# Shaping a nanobody against an HMG box protein

The target is an HMG box domain-containing protein from the ciliate Stentor coeruleus, and the binder is a nanobody of 119 residues.

Target sequence: MKAPKKPLSAFMIFSIEKRQDVAQEHPEFRANDILKTIALMWKNMSDDEKHVYNQLQKEGRQAYEQEIAVYNQKNMNANIRATNNQRGNDDDSDDYDAC

Starting nanobody: QVKLQESGGGLVQPGESLTLSCAVSVRIDDDYAYGWYRQAPGKQREMVASIVSHGVTLYLDSVKGRFTVSRDNTKNTVKLQMNSLKPEDTAIYYCNALEIDGDGFYDYWGQGTQVTVSS

Co-folded model of the target and the binder:
């Protein structure tokens, strides 16, 4: 089981929503130009306009926190098994991404 | 190299439902945002629905409450349930996988499936 990926920021969630519109309005833009344009849009948005993306970020972080807790418990249980195996001279440990 | 194949398009009457499905060639995980985009004749392609990391979903305002995006990691599929279809929903629907990296965005597109809602 690989480690859960960190959740996206509110800005990145907004960027996923806006990127096609910006790219199509500016066919000459490179990827970095598209992101810069979206960053200016985000910077000019009011707190009320940003609110929906901040809520989406919170939802993603809450889900991530549950996923990482499960991953850490599995990783901790594997460390307990590896520690017990080290006591008995073992040769088989679970694959730990973070370890 | 991600490959995407859409299915489930067709001709329907207003108010009916369709389910689009997208087979994904790699294991579905949070390394990608998966979603659906559409393009009607003479119009720009627009995001309809996207499921990003950790189950966060985005919807075009005009489809919110009618469409639902989901993913099935065991079947490597992304689905779009489209309810209460309207003639304005007529378009080619594309499955998309978006790789999100520190350097930006990289898109993988399917070939598209036609959805036609009779007027």
């Amino acid at each position: 089981m690989k480690a859960p990926k960190k959740p996206l920021s509110a800005f990145m969630i907004f960027s996923i929503e806006k990127r096609q519109d910006v790219a199509q309005e500016h066919p000459e833009f490179r990827a970095n130009d598209i992101l810069k344009t979206i960053a200016l849009m985000w910077k000019n948005m009011s707190d009320d306009e940003k609110h929906v993306y901040n809520q989406l970020q919170k939802e993603g972080r809450q889900a991530y926190e549950q996923e990482i807790a499960v991953y850490n418990q599995k990783n901790m249980n594997a460390n307990i098994r590896a520690t017990n195996n080290q006591r008995g001279n073992d040769d088989d440990s679970d694959d730990y991404d973070a370890c | 190299q991600v490959k995407l194949q859409e299915s489930g398009g067709g001709l329907v009457q207003p108010g009916e439902s369709l389910t689009l499905s997208c087979a994904v060639s790699v294991r579905i995980d949070d390394d990608y945002a998966y979603g659906w985009y559409r393009q009607a004749p003479g119009k720009q392609r627009e995001m309809v629905a996207s499921i990003v990391s950790h189950g966060v979903t985005l919807y075009l305002d005009s489809v919110k409450g009618r469409f639902t995006v989901s993913r099935d990691n065991t079947k490597n599929t992304v689905k779009l349930q489209m309810n209460s279809l309207k003639p304005e929903d007529t378009a080619i629907y594309y499955c998309n996988a978006l790789e999100i990296d520190g350097d930006g965005f990289y898109d993988y597109w399917g070939q598209g499936t036609q959805v036609t809602v009779s007027s």

The site includes a target loop from P4 to L8 and helical stretches from M12 to Q24 and from L56 to E67. It offers hydrophobic side chains, such as L8, I13 and I16, alongside charged ones, such as K5, R19 and E67.

All structures and binding effects here are computed rather than measured, and may be mistaken. Numbering runs sequentially along each chain and follows no antibody scheme. Every mutation is in the binder, and each design is made from, and compared with, the best so far, called the reference.

## The binding loops and the hydrophobic patch

Design 1 introduces D to S at position 29, L to I at position 58 and F to W at position 105, and binding is predicted to weaken. Binder S29 loses the salt bridge to target K2, and binder I58 trades target I13 and I16 for E17. The new ring at 105 also loses target I16. Poorer cover of this hydrophobic patch may matter, but no single mutation can be blamed.

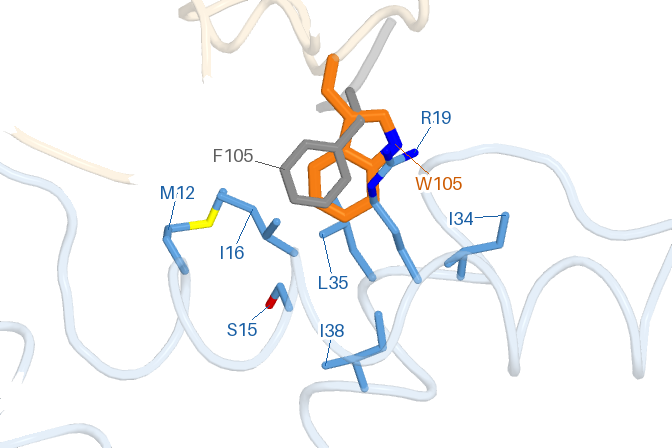
F to W at position 105, with the old side chain gray, the new one orange, and target residues including M12, I16 and R19 blue. Dashes in these pictures mark polar contacts in a single prediction; the text goes by what most predictions agree on, which may be fewer bonds.

Design 2, D to H at position 103, is computed to rank about level with the reference. This CDR3 residue only grazes target N32 before the change and target A31 afterward, so its chemistry probably matters little. The mutation is not kept.

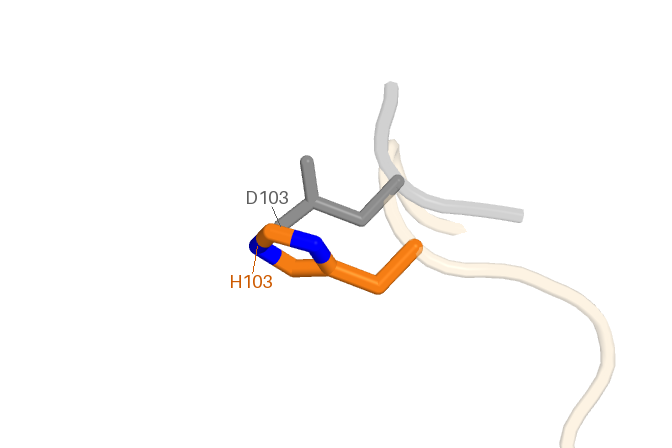
D to H at position 103, with no target residue near enough to be drawn.

With D to S at position 29, D to E at position 30 and S to Y at position 50, design 3 is expected to grip the target far worse. It has no reliable modelled placement, so explanations are tentative. Serine cannot keep the salt bridge to target K2, glutamate retains a negative charge near target E67, and tyrosine may be too large where binder S50 just reaches target I16.

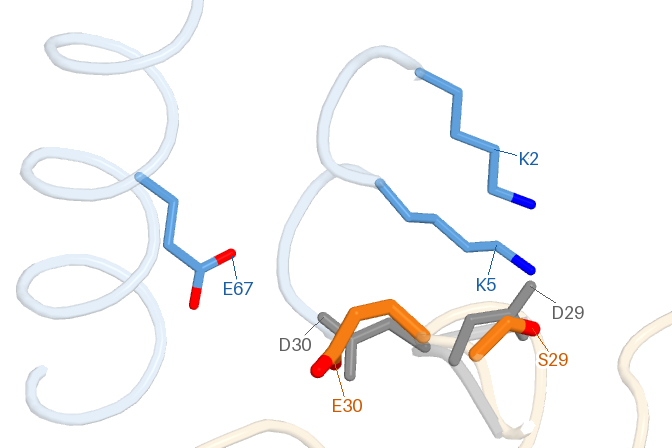
D to E at position 30 and D to S at position 29, overlaid on the reference pose near target K2, K5 and E67.

Design 4 carries V to W at position 56 and L to Y at position 98, and is modelled to bind far less favorably. In the reference, binder V56 rests against target L56 and E59, and binder L98 against target I16 and R19. Large aromatic rings may crowd these spaces, although the variant has no dependable pose to confirm it.

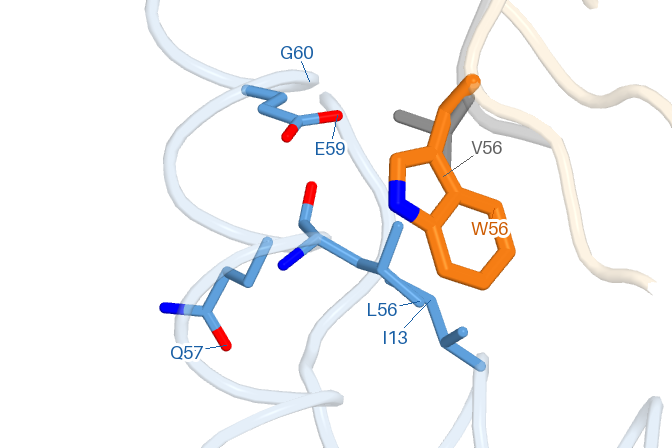
V to W at position 56, overlaid on the reference pose near target I13, L56, E59 and G60.

Design 5 makes V to L at position 52 and I to L at position 100, and its predicted hold on the target is firmer. The longer binder L52 keeps target L8 and I16 and also reaches I13, plausibly filling the hydrophobic patch better. Binder L100 gives up most of its packing and a backbone hydrogen bond to target K5.

Elsewhere, binder D101 gains a salt bridge to target K5, and binder N96 and D107 gain hydrogen bonds to target R19 and Q20, respectively. Binder D29 loses target K2, and binder L58 loses target I16. Both mutations pass into the new reference.

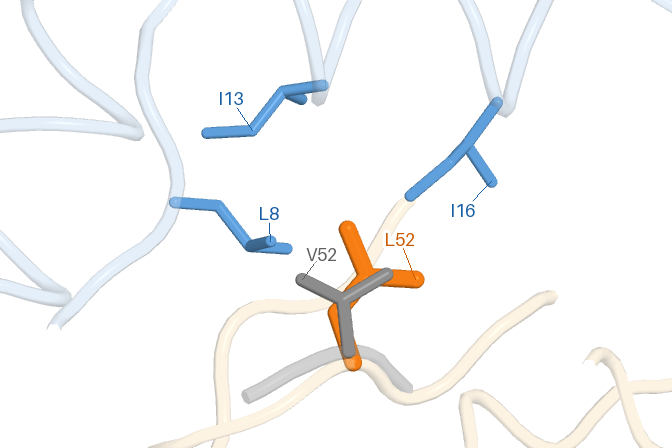
V to L at position 52, beside target L8, I13 and I16.

Design 6 has D to R at position 31 and L to I at position 52, and its computed affinity is far lower. Arginine replaces a salt bridge to target K5 with a like charge that scarcely reaches it. Isoleucine, which branches nearer the backbone than leucine, loses target I16. The whole binder shifts, shedding contacts with target E17, Q20 and G60, and either mutation could be responsible.

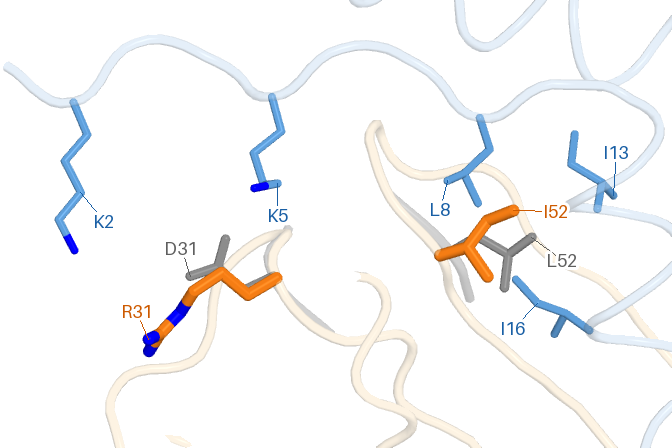
L to I at position 52 and D to R at position 31, with target K2, K5, L8, I13 and I16.

## CDR3, CDR2 and the target helices

Design 7 introduces F to W at position 105 alone, and binding is predicted to improve greatly. Both rings lie against target M12, S15 and R19, but tryptophan exchanges target L35 for I16. Binder Y37 and N96 lose their hydrogen bonds to target R19, a cost that the broader ring's packing seems to outweigh. This becomes the reference.

The same mutation appears in design 1, where it has different companions and misses target I16. A losing combination can therefore contain a mutation that helps in another setting.

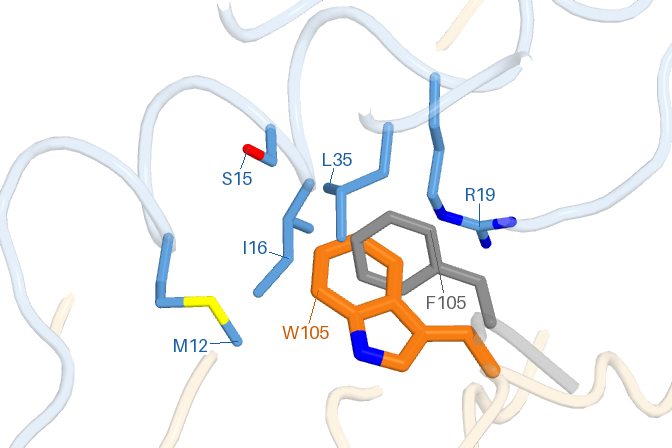
F to W at position 105, among target M12, S15, I16, R19 and L35.

Design 8 combines H to T at position 54, T to M at position 57 and L to W at position 98, and the prediction places it far below the reference. No convincing complex emerges. Binder H54 normally sits against target P7, G60 and Y64, with hydrogen bonds to target E67 and the K5 backbone. Threonine is probably too short for this role, while tryptophan at 98 may crowd target I16 and R19. Binder T57 has little contact to lose.

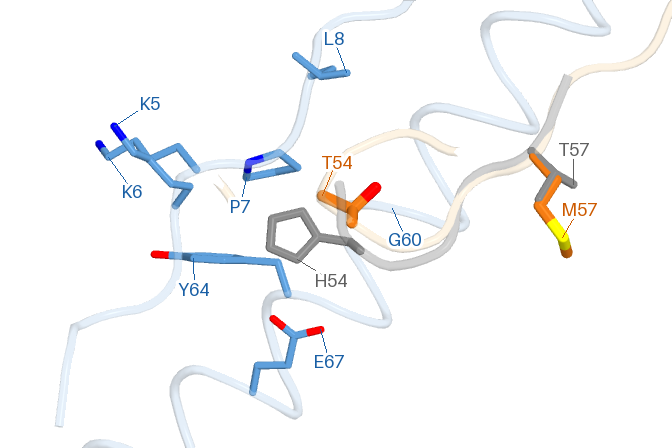
H to T at position 54 and T to M at position 57, overlaid on the reference pose near target K5, P7, Y64 and E67.

With D to S at position 30 and L to R at position 98, design 9 is expected to grip far worse. Its placement is uncertain. Serine removes a negative charge near target E67, which looks helpful, but arginine puts a positive charge where leucine lies against target I16 and R19. Repulsion from that target arginine is a plausible cause.

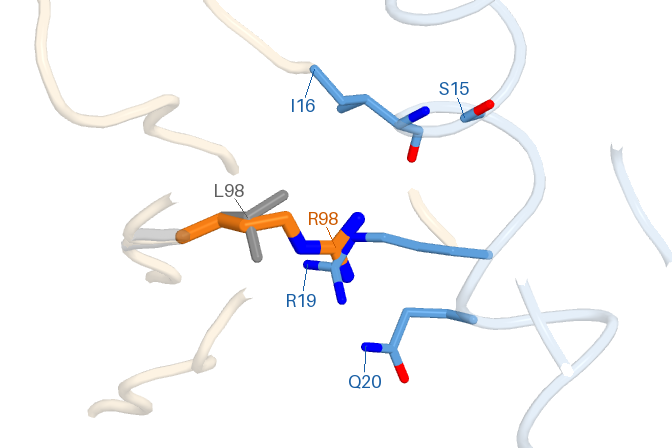
L to R at position 98, overlaid on the reference pose near target S15, I16, R19 and Q20.

Design 10, H to K at position 54, is modelled to bind far less favorably. This lone mutation leaves the binder without a trustworthy pose. Lysine might be expected to pair with target E67, but a flexible chain apparently cannot replace a ring that both forms hydrogen bonds and fits against target P7 and Y64.

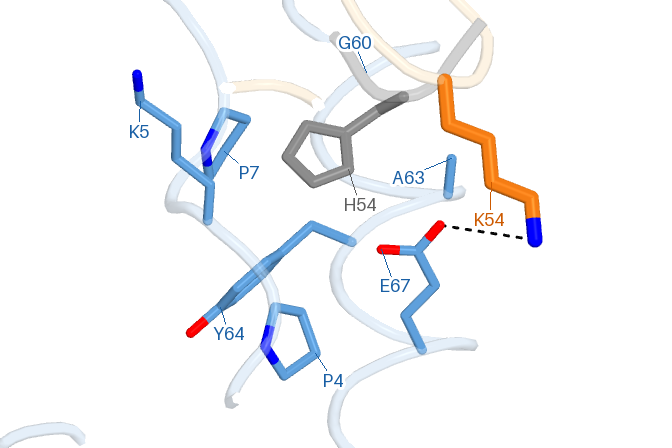
H to K at position 54, near target K5, P7, Y64 and E67.

## Around the target's N-terminal loop

Design 11 makes D to R at position 29, D to G at position 31 and T to P at position 57, and its predicted hold is far looser. In the current reference, both binder aspartates pair with target K2, and D31 also pairs with target K5. These salt bridges disappear, and binder R29 brings a like charge near target K2. Proline still only brushes target L56, so lost charge pairing is the more visible explanation.

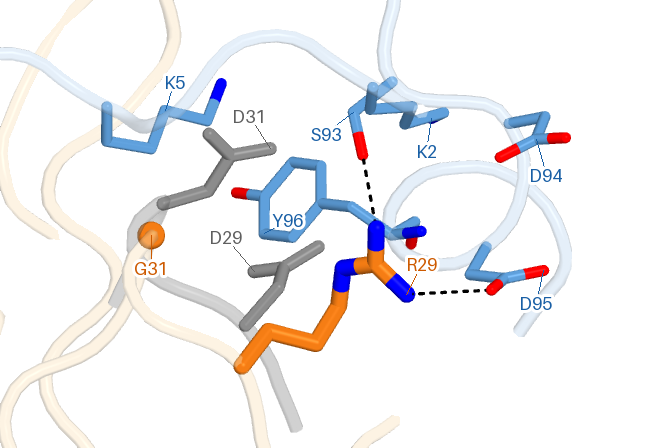
D to R at position 29 and D to G at position 31, with target K2, K5 and S93 to Y96.

Design 12 has D to N at position 30, S to P at position 53 and H to Y at position 54, and its computed affinity is higher. Asparagine removes the like charge near target E67, and proline settles against target L8. Tyrosine keeps the hydrogen bond to the target K5 backbone and loses the one to E67, while extending its packing to target K5, A63 and E67.

Binder D31 also gains packing against target K5, while binder W105 loses target M12. Any of the three mutations could contribute, and all enter the new reference.

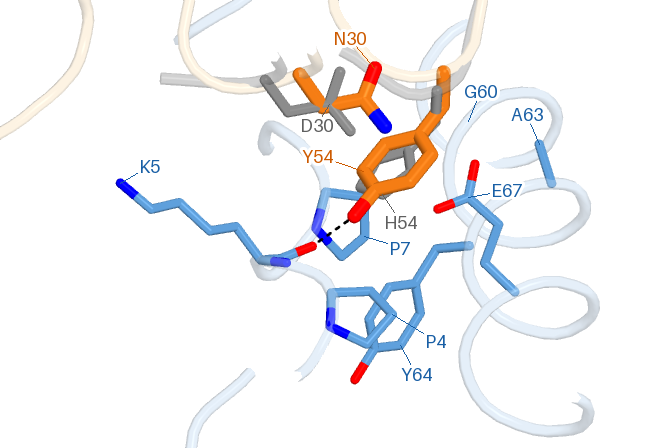
H to Y at position 54 and D to N at position 30, near target K5, P7, A63, Y64 and E67.

## The charged residues of the site

Design 13 introduces Y to F at position 54 and D to L at position 107, and binding is predicted to weaken sharply. Phenylalanine still packs against the target loop but lacks the hydroxyl, and the hydrogen bond to the target K5 backbone is gone. Leucine touches target R19 without the aspartate's salt bridge or its hydrogen bond to target Q20. Packing alone seems a poor substitute at one or both positions.

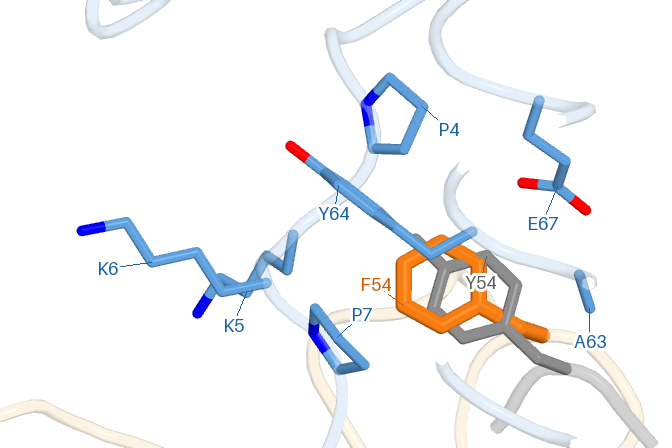
Y to F at position 54, beside target P4 to P7, Y64 and E67.

Design 14, D to S at position 101, is computed to rank about level with the reference. The salt bridge to target K5 disappears, while binder W105 regains target M12. That bridge may be dispensable because binder D31 also pairs with the same lysine. The reference stays unchanged.

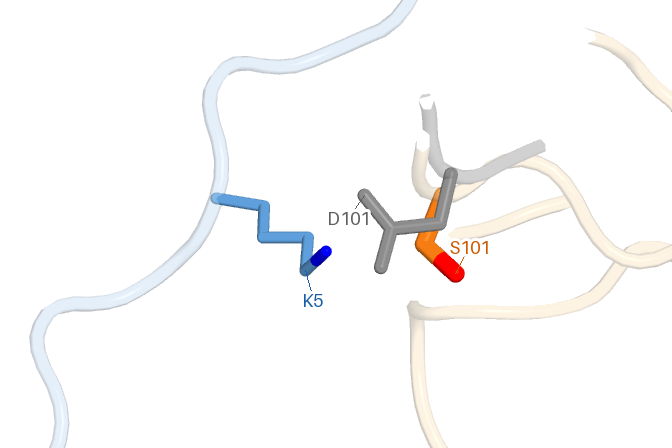
D to S at position 101, beside target K5.

With L to I at position 52 and Y to R at position 54, design 15 is expected to grip far worse. Isoleucine this time retains target L8, I13 and I16. Arginine keeps the backbone hydrogen bond and adds a salt bridge to target E67, but loses packing against target K5, P7 and G60. The ring's fit may be worth more than the charge pair, though the contacts do not fully explain so large a drop.

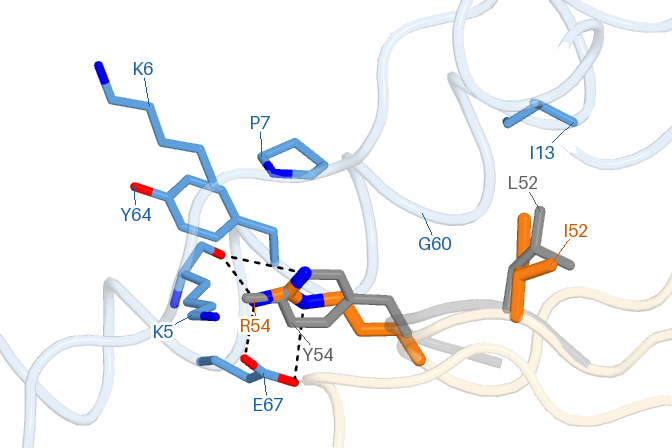
Y to R at position 54 and L to I at position 52, near target P7, I13, Y64 and E67.

Design 16 carries L to D at position 52, Y to D at position 54 and D to E at position 107, and is modelled to bind far less favorably. It cannot be placed with confidence. One aspartate would face the hydrophobic patch, where shedding water is costly for a charge, and the other would lie near the acidic target E67. Glutamate at 107 preserves the charge but alters its reach.

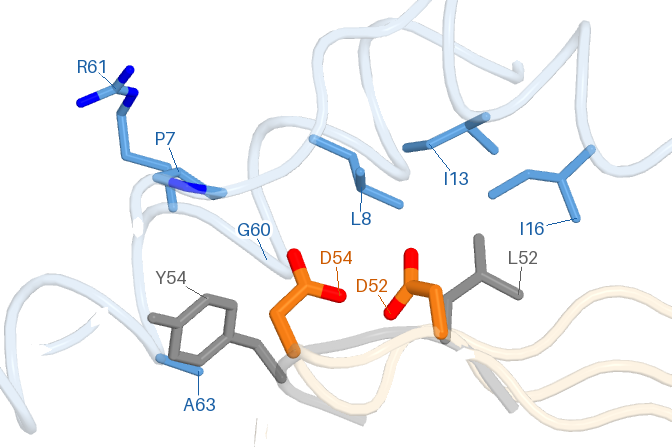
Y to D at position 54 and L to D at position 52, overlaid on the reference pose near target P7, L8, I13 and I16.

Design 17 makes L to E at position 98 and D to Q at position 107, and its predicted hold is looser. In effect, the salt bridge to target R19 moves from binder position 107 to 98. The new pairing apparently fails to repay the loss of packing against target I16 and of the hydrogen bond to target Q20.

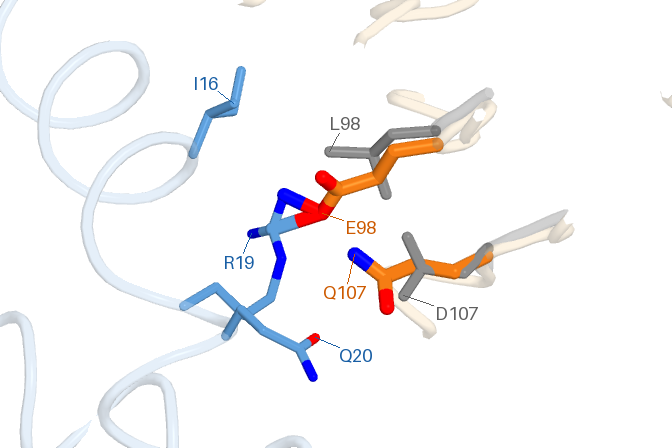
L to E at position 98 and D to Q at position 107, with target I16, R19 and Q20.

## The whole interface

Design 12 is the best overall, with predicted binding far better than that of the starting nanobody. It carries D to N at position 30, V to L at position 52, S to P at position 53, H to Y at position 54, I to L at position 100 and F to W at position 105.

Final nanobody: QVKLQESGGGLVQPGESLTLSCAVSVRIDNDYAYGWYRQAPGKQREMVASILPYGVTLYLDSVKGRFTVSRDNTKNTVKLQMNSLKPEDTAIYYCNALELDGDGWYDYWGQGTQVTVSS

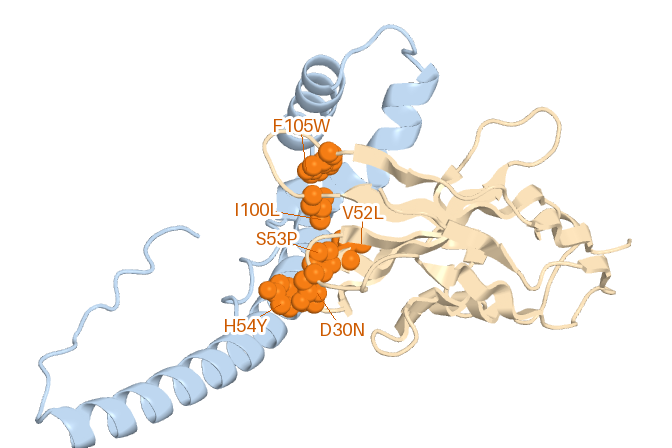
The final complex, with the target pale blue, the binder pale orange and the side chains that differ from the start as orange spheres.

The predictions favor hydrophobic cover of target L8, I13 and I16, supplied by binder leucines at 52, 58 and 98, proline at 53 and tryptophan at 105. Only the tryptophan's benefit is shown in isolation. At binder position 54 they favor a ring that can also hydrogen bond to the target K5 backbone, as tyrosine does. Around this core they favor aspartates at 31 and 107, facing target K5 and R19, and possibly a neutral residue at 30. Binder positions 101 and 103 tolerate the mutations tried.

The predictions disfavor lysine at binder position 54. Judging only from combined mutations, they also disfavor other side chains without a ring there, isoleucine or aspartate at 52, bulky or charged residues at 98, replacement of the aspartate at 107, and positive charges in CDR1 facing the target's lysines.